Substitutions in a nanobody designed against UbiX

The target, the bacterial flavin prenyltransferase UbiX: MRIIVGVTGATGVEMSYYLMQALKSIEGCKIHLVLSSGAKATWELESEIPMEKLLALADVVHDERNMAASISSGSFVTEGMIVMPCSMKSLAGIAAGYADTLIIRAADVCLKEGRKVVLVPREMPLNRIHLRNMKEAADAGCTIIPPVLTFYNGPKTIGDQINHIVGKILAQFGISYDKFVPWKGKEEIQDE

The starting nanobody: QVQLVESGGGMVQPGGSLRLSCAASGFLSENTRMSWVRRAPGKGPEWVSTIWVRNGEKSYADSVKGRFTISRDNAKNTLYLQMNSLKPEDTALYYCATFDITPTTVTSHWGQGTQVTVSS

In silico complex, binder last:
């Protein structure tokens, strides 16, 4: 199976590393990664994880400006796309169909082919334009999953919170993710 | 165009040592980061170590810190990984990779890998 991962410039770019780790644990999953220039800048500002650690998980890393890439064509079959984090700029571009970058073009292709597009927008507060664009993206067929905190499952770390969000994303593709399953128990999570 | 050829893999007993080599041909810019990445049977790729061409800065995964040492011979354009105190969990196919990261682009190159097997 092939999944496109887009990473754009919003706080929490490190969440994409957790997503990539989860996807890479799936046998036969091929990851096509595209980072925006904003994502690279945000990564350098806020993440202690070396960027090459993220890049090593991808099967293909595409240049954001390469509109001739395989993922810009509907004939290149994929399961769909995840944009995590999704900047409000990228959300607006997807909602409007203004595909001037590879990330927006790949999302546009997935939508026209009836493939899953999951957007993880990270912004607060939200203004009325942000909310309108989210509605328009949802109307176009995107699934909107904001990275909201969950407490009912007993999280102890930021990683636990991120893994829960990743599990919600993978569920959209019909994929189970073991880091939510009860076998990790409260005692096992506390011991990590 | 960058080409990478790994060597030095083999079978070794627990507690042993191996030294991996990666011969790089082609142009490497000062923005290049040279890395070792490993793939254990049934697992995804795991980043092991990086050395930055520009300044020689090194980084290691927690699982290998203190046991593995990355180094580079600039004159021979060769990357090394000295692996000491090897454990069965270090068994993997070890890849040499380059990542050329600029504000606007990311380019990567990969070797074919060299097998390391740690068993009695």
């Amino acid at each position: 199976m092939r999944i496109i991962v887009g990473v754009t410039g919003a706080t929490g770019v490190e969440m994409s590393y957790y997503l990539m780790q989860a996807l890479k644990s799936i046998e036969g999953c091929k990851i096509h990664l595209v980072l925006s220039s904003g994502a690279k800048a945000t990564w350098e500002l806020e993440s202690e994880i070396p960027m090459e650690k993220l890049l090593a998980l991808a099967d293909v890393v595409h240049d954001e400006r390469n509109m001739a890439a395989s993922i810009s064509s509907g004939s290149f079959v994929t399961e769909g796309m995840i944009v995590m984090p999704c900047s409000m700029k990228s959300l607006a571009g997807i909602a409007a169909g203004y595909a001037d970058t590879l990330i927006i073009r790949a999302a546009d292709v997935c939508l026209k082919e009836g493939r899953k597009v999951v957007l993880v927008p990270r912004e607060m507060p939200l203004n009325r334009i942000h909310l309108r664009n989210m509605k328009e993206a949802a109307d176009a067929g995107c699934t909107i999953i904001p990275p909201v905190l969950t407490f009912y499952n007993g999280p102890k770390t930021i990683g636990d919170q991120i893994n829960h969000i990743v599990g919600k994303i993978l569920a959209q593709f019909g994929i189970s993710y073991d880091k939510f399953v009860p076998w990790k128990g409260k005692e096992e999570i506390q011991d990590e | 165009q960058v080409q990478l050829v790994e060597s030095g893999g083999g079978m070794v007993q627990p507690g042993g040592s191996l030294r991996l080599s990666c011969a790089a041909s082609g142009f490497l810019s000062e923005n290049t980061r040279m890395s070792w990445v490993r793939r254990a049977p049934g697992k995804g790729p795991e980043w092991v170590s990086t050395i930055w061409v520009r300044n020689g800065e090194k980084s290691y995964a927690d699982s290998v810190k203190g046991r593995f040492t990355i180094s580079r011979d600039n004159a021979k354009n060769t990357l090394y990984l000295q692996m000491n105190s090897l454990k069965p969990e270090d068994t993997a196919l070890y890849y040499c990779a380059t990542f050329d990261i600029t504000p606007t682009t990311v380019t990567s190159h990969w070797g074919q890998g060299t097998q390391v097997t740690v068993s009695s």

The site centred on a target helix bearing charged E52 and K53 beside nonpolar M51, L55 and A56. It extended through a loop at A58 and D59 to a strand containing V60 and V61, with K40 and D63 nearby. At the start, nanobody R33 and T50 met target E52, while F99, I101 and V106 of the third binding loop (CDR3) gathered around target L55. Numbering is sequential along each chain and follows no antibody scheme. All structures and binding outcomes here were computed, and none was measured.

Mutant 1. The interface after R33F was predicted to be far less stable than that of the starting design. In CDR1, R33 had formed salt bridges with target E44 and E52. Phenylalanine cannot pair with these acids, which may explain why the mutant could not be placed reliably on the target. Arginine was retained.

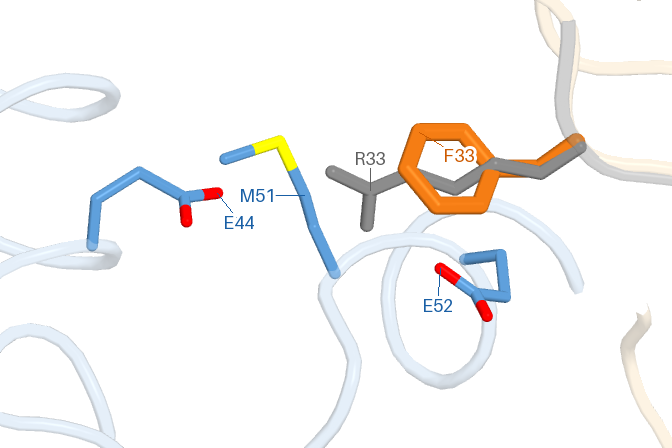
R33F is laid onto the earlier pose, with the old side chain gray, the new one orange, and target E44, M51 and E52 blue. Here and below, any dashes link polar atoms that lie close in one sampled model; the text goes by what most predictions agree on, which may be fewer bonds.

Mutant 2. Predicted affinity decreased following P103E and S108N, both in CDR3. Binder P103 had only grazed target S37 and K40, and S108 had no consistent partner. The mutant had no dependable pose, and those sparse contacts did not explain the loss or implicate either substitution alone. The pair was dropped.

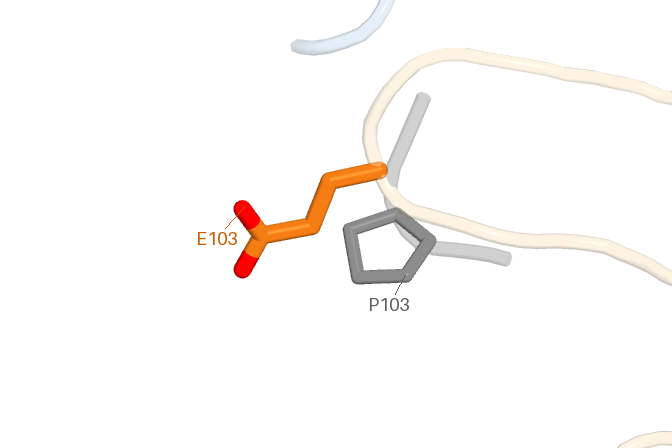
P103E is shown with no target residue near enough to draw.

Mutant 3. With S59K and F99Y, the complex was expected to form about as readily as before. In CDR2, K59 rested against target P50, which serine had only brushed. Binder Y99 kept the phenylalanine's contacts with target E52 and L55 but lost A56, while nearby CDR3 residues gained contacts with target K40, D63 and R65. Gains and losses may have cancelled, and neither substitution was kept.

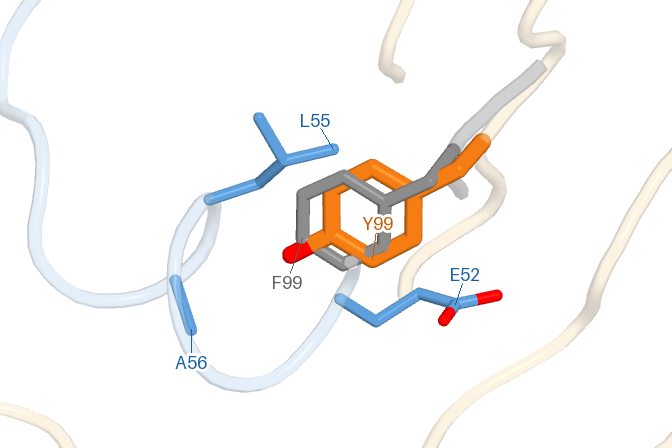
F99Y is shown with target E52, L55 and A56.

Mutant 4. The W52R mutant was predicted to associate more readily than the starting design. Neither side chain at this CDR2 position touched the target consistently, but binder P103 gained a backbone hydrogen bond to target K40. The benefit may therefore have been indirect, perhaps through loop positioning. This became the best design so far.

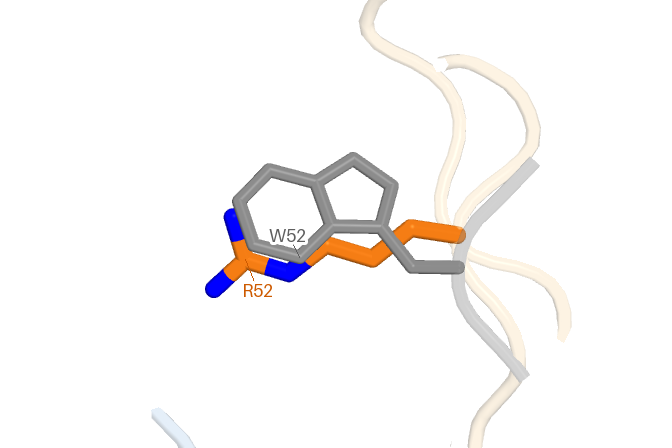
W52R is shown with no target residue within drawing range.

Mutant 5. Adding D100L made the modelled interface more stable. Neither aspartate nor leucine had a steady target partner at this CDR3 position. Binder I101 gained packing against target K40, while binder P103 lost its hydrogen bond and V106 lost contact with target K40 and V61. These mixed changes did not readily explain the gain. D100L was carried forward with W52R.

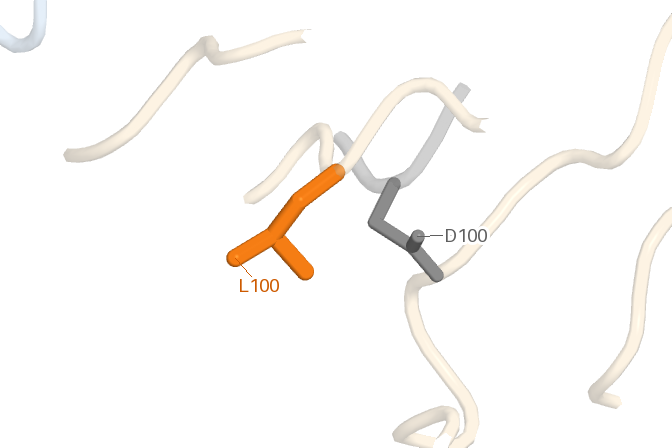
D100L is shown with no target residue close enough to include.

Mutant 6. Relative to the best design so far, predicted affinity fell sharply following I101Q. The isoleucine had nestled against target K40, M51 and L55, and no reliable pose emerged with glutamine. A polar amide probably suited this largely hydrocarbon surface poorly, and isoleucine stayed.

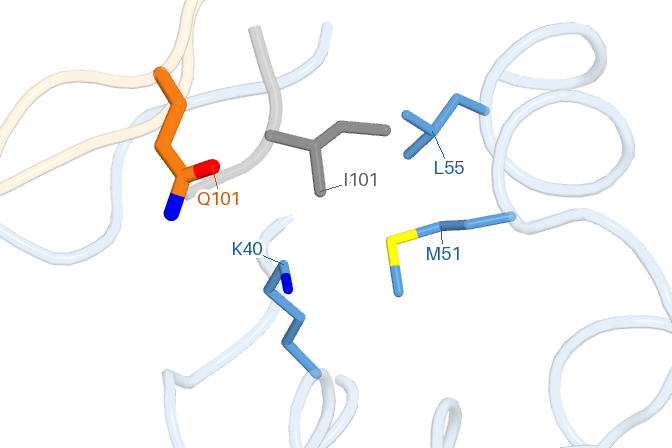
I101Q is laid onto the earlier pose beside target K40, M51 and L55.

Mutant 7. With S108K, the complex was expected to form less readily. Binder S108 by now touched target V61, and lysine kept that contact while adding hydrogen bonds to the target backbone at L55 and A58. Elsewhere, target K40 regained binder P103 and V106 but lost I101, and binder P45 lost target L57. Accommodating the long, charged side chain may have cost more than the new bonds returned. S108K was dropped.

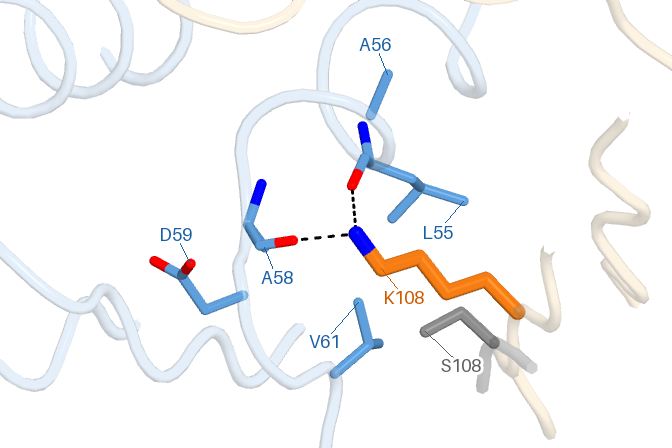
S108K is shown with target L55, A56, A58, D59 and V61.

Mutant 8. The mutant combining T50K and S108L was predicted to associate far less readily than the best design so far. In CDR2, T50 had packed against and hydrogen-bonded to target E52, while binder S108 had touched target V61. Although lysine could complement the acid's charge, either larger side chain might have crowded the interface. No dependable pose was available to clarify this, and both were discarded.

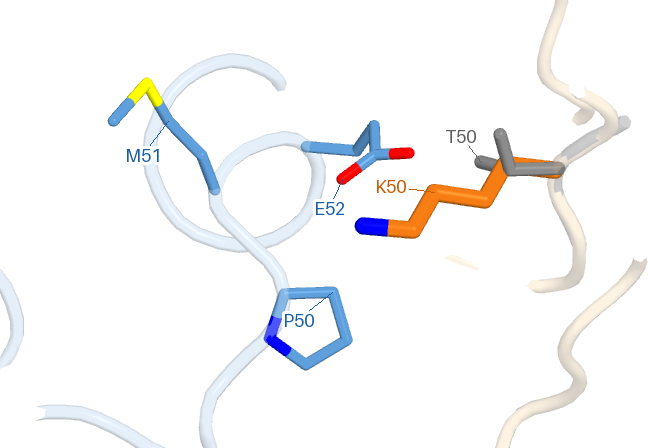
T50K is laid onto the earlier pose beside target P50, M51 and E52.

Mutant 9. The interface after N31Y and S108N was predicted to be far more stable. Position 31 in CDR1 had no steady target contact before or after. Binder N108, however, hydrogen-bonded to the target backbone at A58 and V61 and packed against V60 and V61. Binder T105, V106 and W110 gained contacts with target D63, V61 and A58, respectively, although binder T50 lost its hydrogen bond. Asparagine's amide can both donate and accept hydrogen bonds, which plausibly suited the exposed backbone. Still, its share could not be separated from that of N31Y, and S108N had fared differently in the context of mutant 2. Both substitutions joined the best design so far.

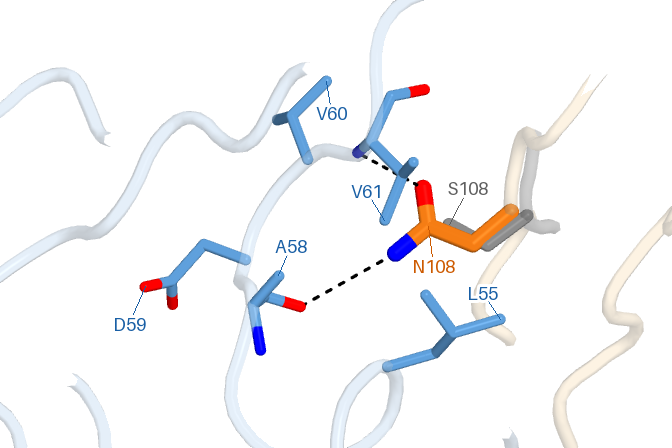
S108N is shown with target L55, A58, D59, V60 and V61.

Mutant 10. Predicted affinity decreased greatly following V106I in CDR3. Isoleucine preserved the valine's packing against target K40, L55 and V61 and also reached L35, so the contacts alone did not explain the loss. One extra carbon may have strained an already snug fit. Valine was retained.

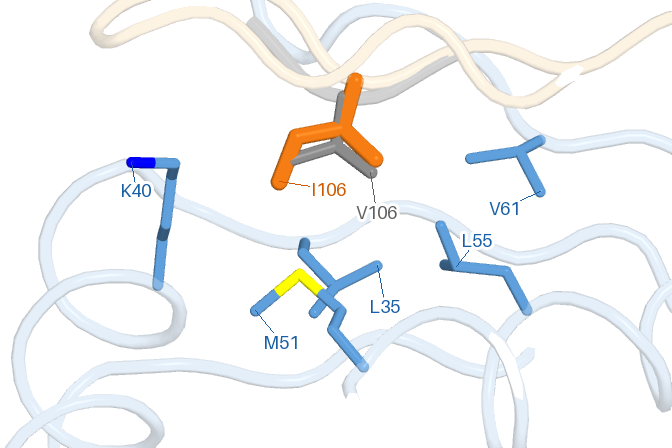
V106I is shown with target L35, K40, M51, L55 and V61.

Mutant 11. With P103E alone, the complex was expected to form about as readily as that of the best design so far. Like proline, glutamate only skimmed target S37 and K40, forming no salt bridge with the lysine, and binder F99 lost contact with target A56. A nearby opposite charge apparently offered little at this peripheral position. Proline stayed.

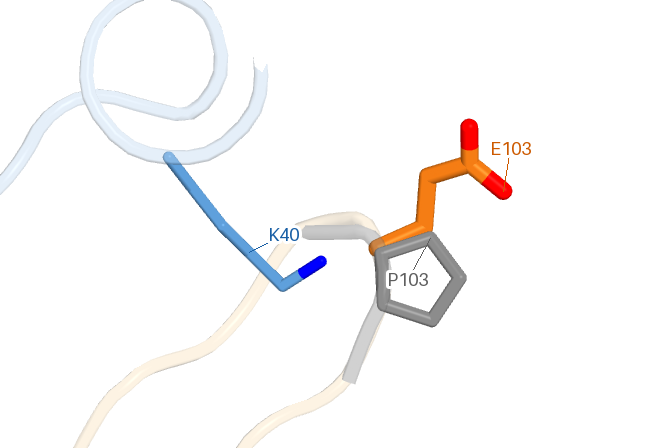
P103E is shown with target K40.

Mutant 12. The N108Y mutant was predicted to associate far less readily. Asparagine had bonded to the target backbone at A58 and V61, whereas the tyrosine mutant could not be positioned with confidence. The bulky ring probably could not reproduce that close polar fit, and it was rejected.

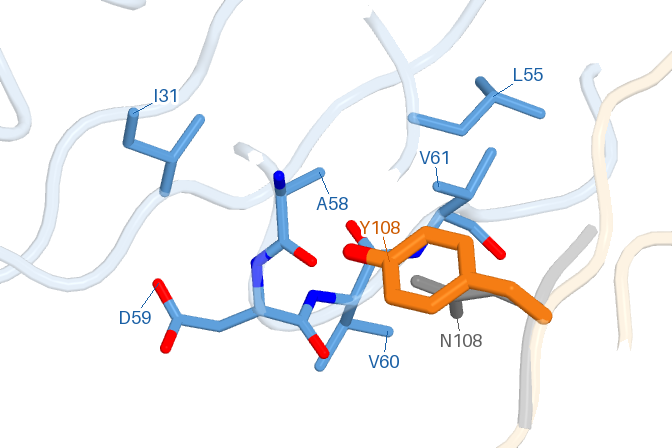
N108Y is laid onto the earlier pose beside target I31, L55, A58, D59, V60 and V61.

Mutant 13. The modelled interface after T107H was far less stable. This CDR3 threonine had rested against target D63, but histidine found no lasting partner. Binder T105 also lost target D63, and binder R33 and I101 lost packing against target E52 and K40, respectively, though binder T50 recovered its hydrogen bond. The larger ring may have displaced the loop. Threonine was kept.

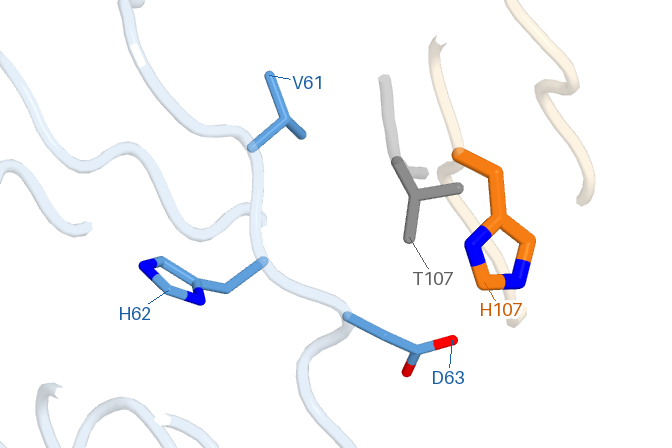
T107H is shown with target V61, H62 and D63.

Mutant 14. Predicted affinity dropped steeply following N108T. Threonine still touched target V61 but lost V60 and the backbone hydrogen bonds. Elsewhere, some packing disappeared and polar contacts returned, including the salt bridge from binder R33 to target E44. Threonine's short, branched side chain probably could not reach as the amide had, and asparagine remained.

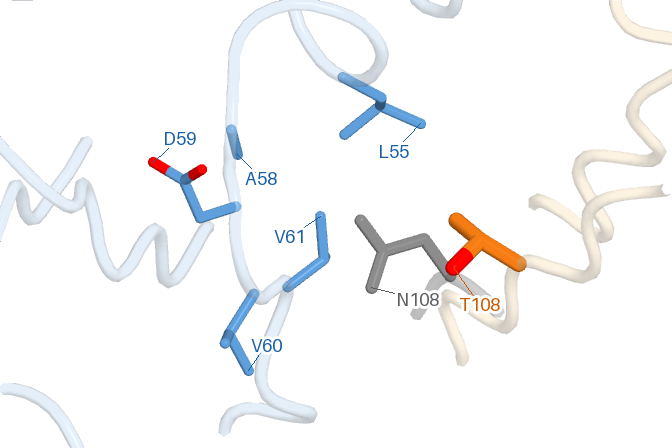
N108T is shown with target L55, A58, D59, V60 and V61.

Mutant 15. With F99L and T102I in CDR3, the complex was expected to form far less readily. Binder F99 had covered target E52, L55 and A56, whereas T102 had scarcely reached target K40. Losing the aromatic surface seemed the likelier cause, but the mutant had no reliable pose and neither substitution was tried alone. Both were dropped.

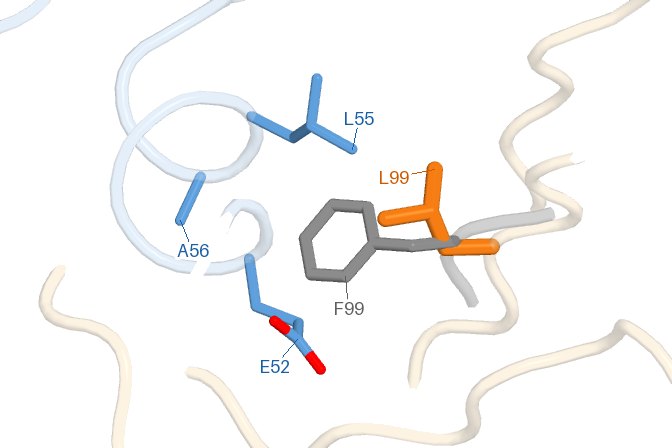
F99L is shown with target E52, L55 and A56.

The best design overall was mutant 9, which carried N31Y, W52R, D100L and S108N and was predicted to bind far better than the starting nanobody.

Its sequence: QVQLVESGGGMVQPGGSLRLSCAASGFLSEYTRMSWVRRAPGKGPEWVSTIRVRNGEKSYADSVKGRFTISRDNAKNTLYLQMNSLKPEDTALYYCATFLITPTTVTNHWGQGTQVTVSS

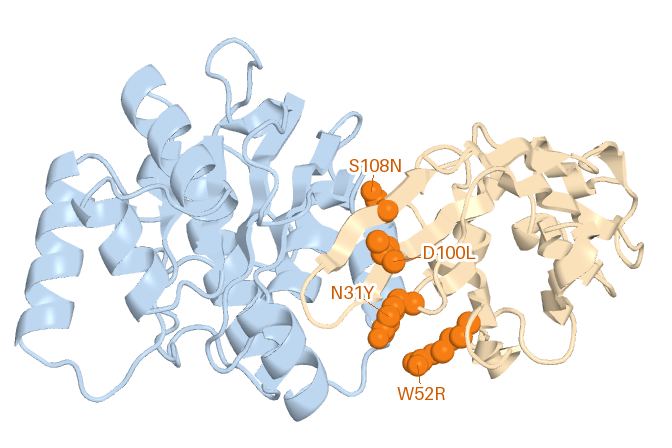
The final complex is shown with the target pale blue, the binder pale orange, and the side chains that differ from the start as orange spheres.

For this target, the predictions favored a binder that gripped the helix with nonpolar side chains and met the neighboring backbone with a well-fitted polar one. Binder F99, I101 and V106 surrounded target L55, supported by framework V37, W47 and W110 along the helix. Binder R33 supplied a positive charge for target E52, with the small T50 alongside. Threonine at binder position 107 suited target D63, and asparagine at 108, bonding to the backbone of target A58 and V61, was strongly preferred over threonine or tyrosine. Binder R52 and L100 improved predicted binding without steady contacts of their own.

The predictions disfavored replacing the charge at binder position 33 with an aromatic ring, making 101 polar, or enlarging 106 or 107. As S108K and V106I showed, a side chain that made more contacts could still lower predicted affinity.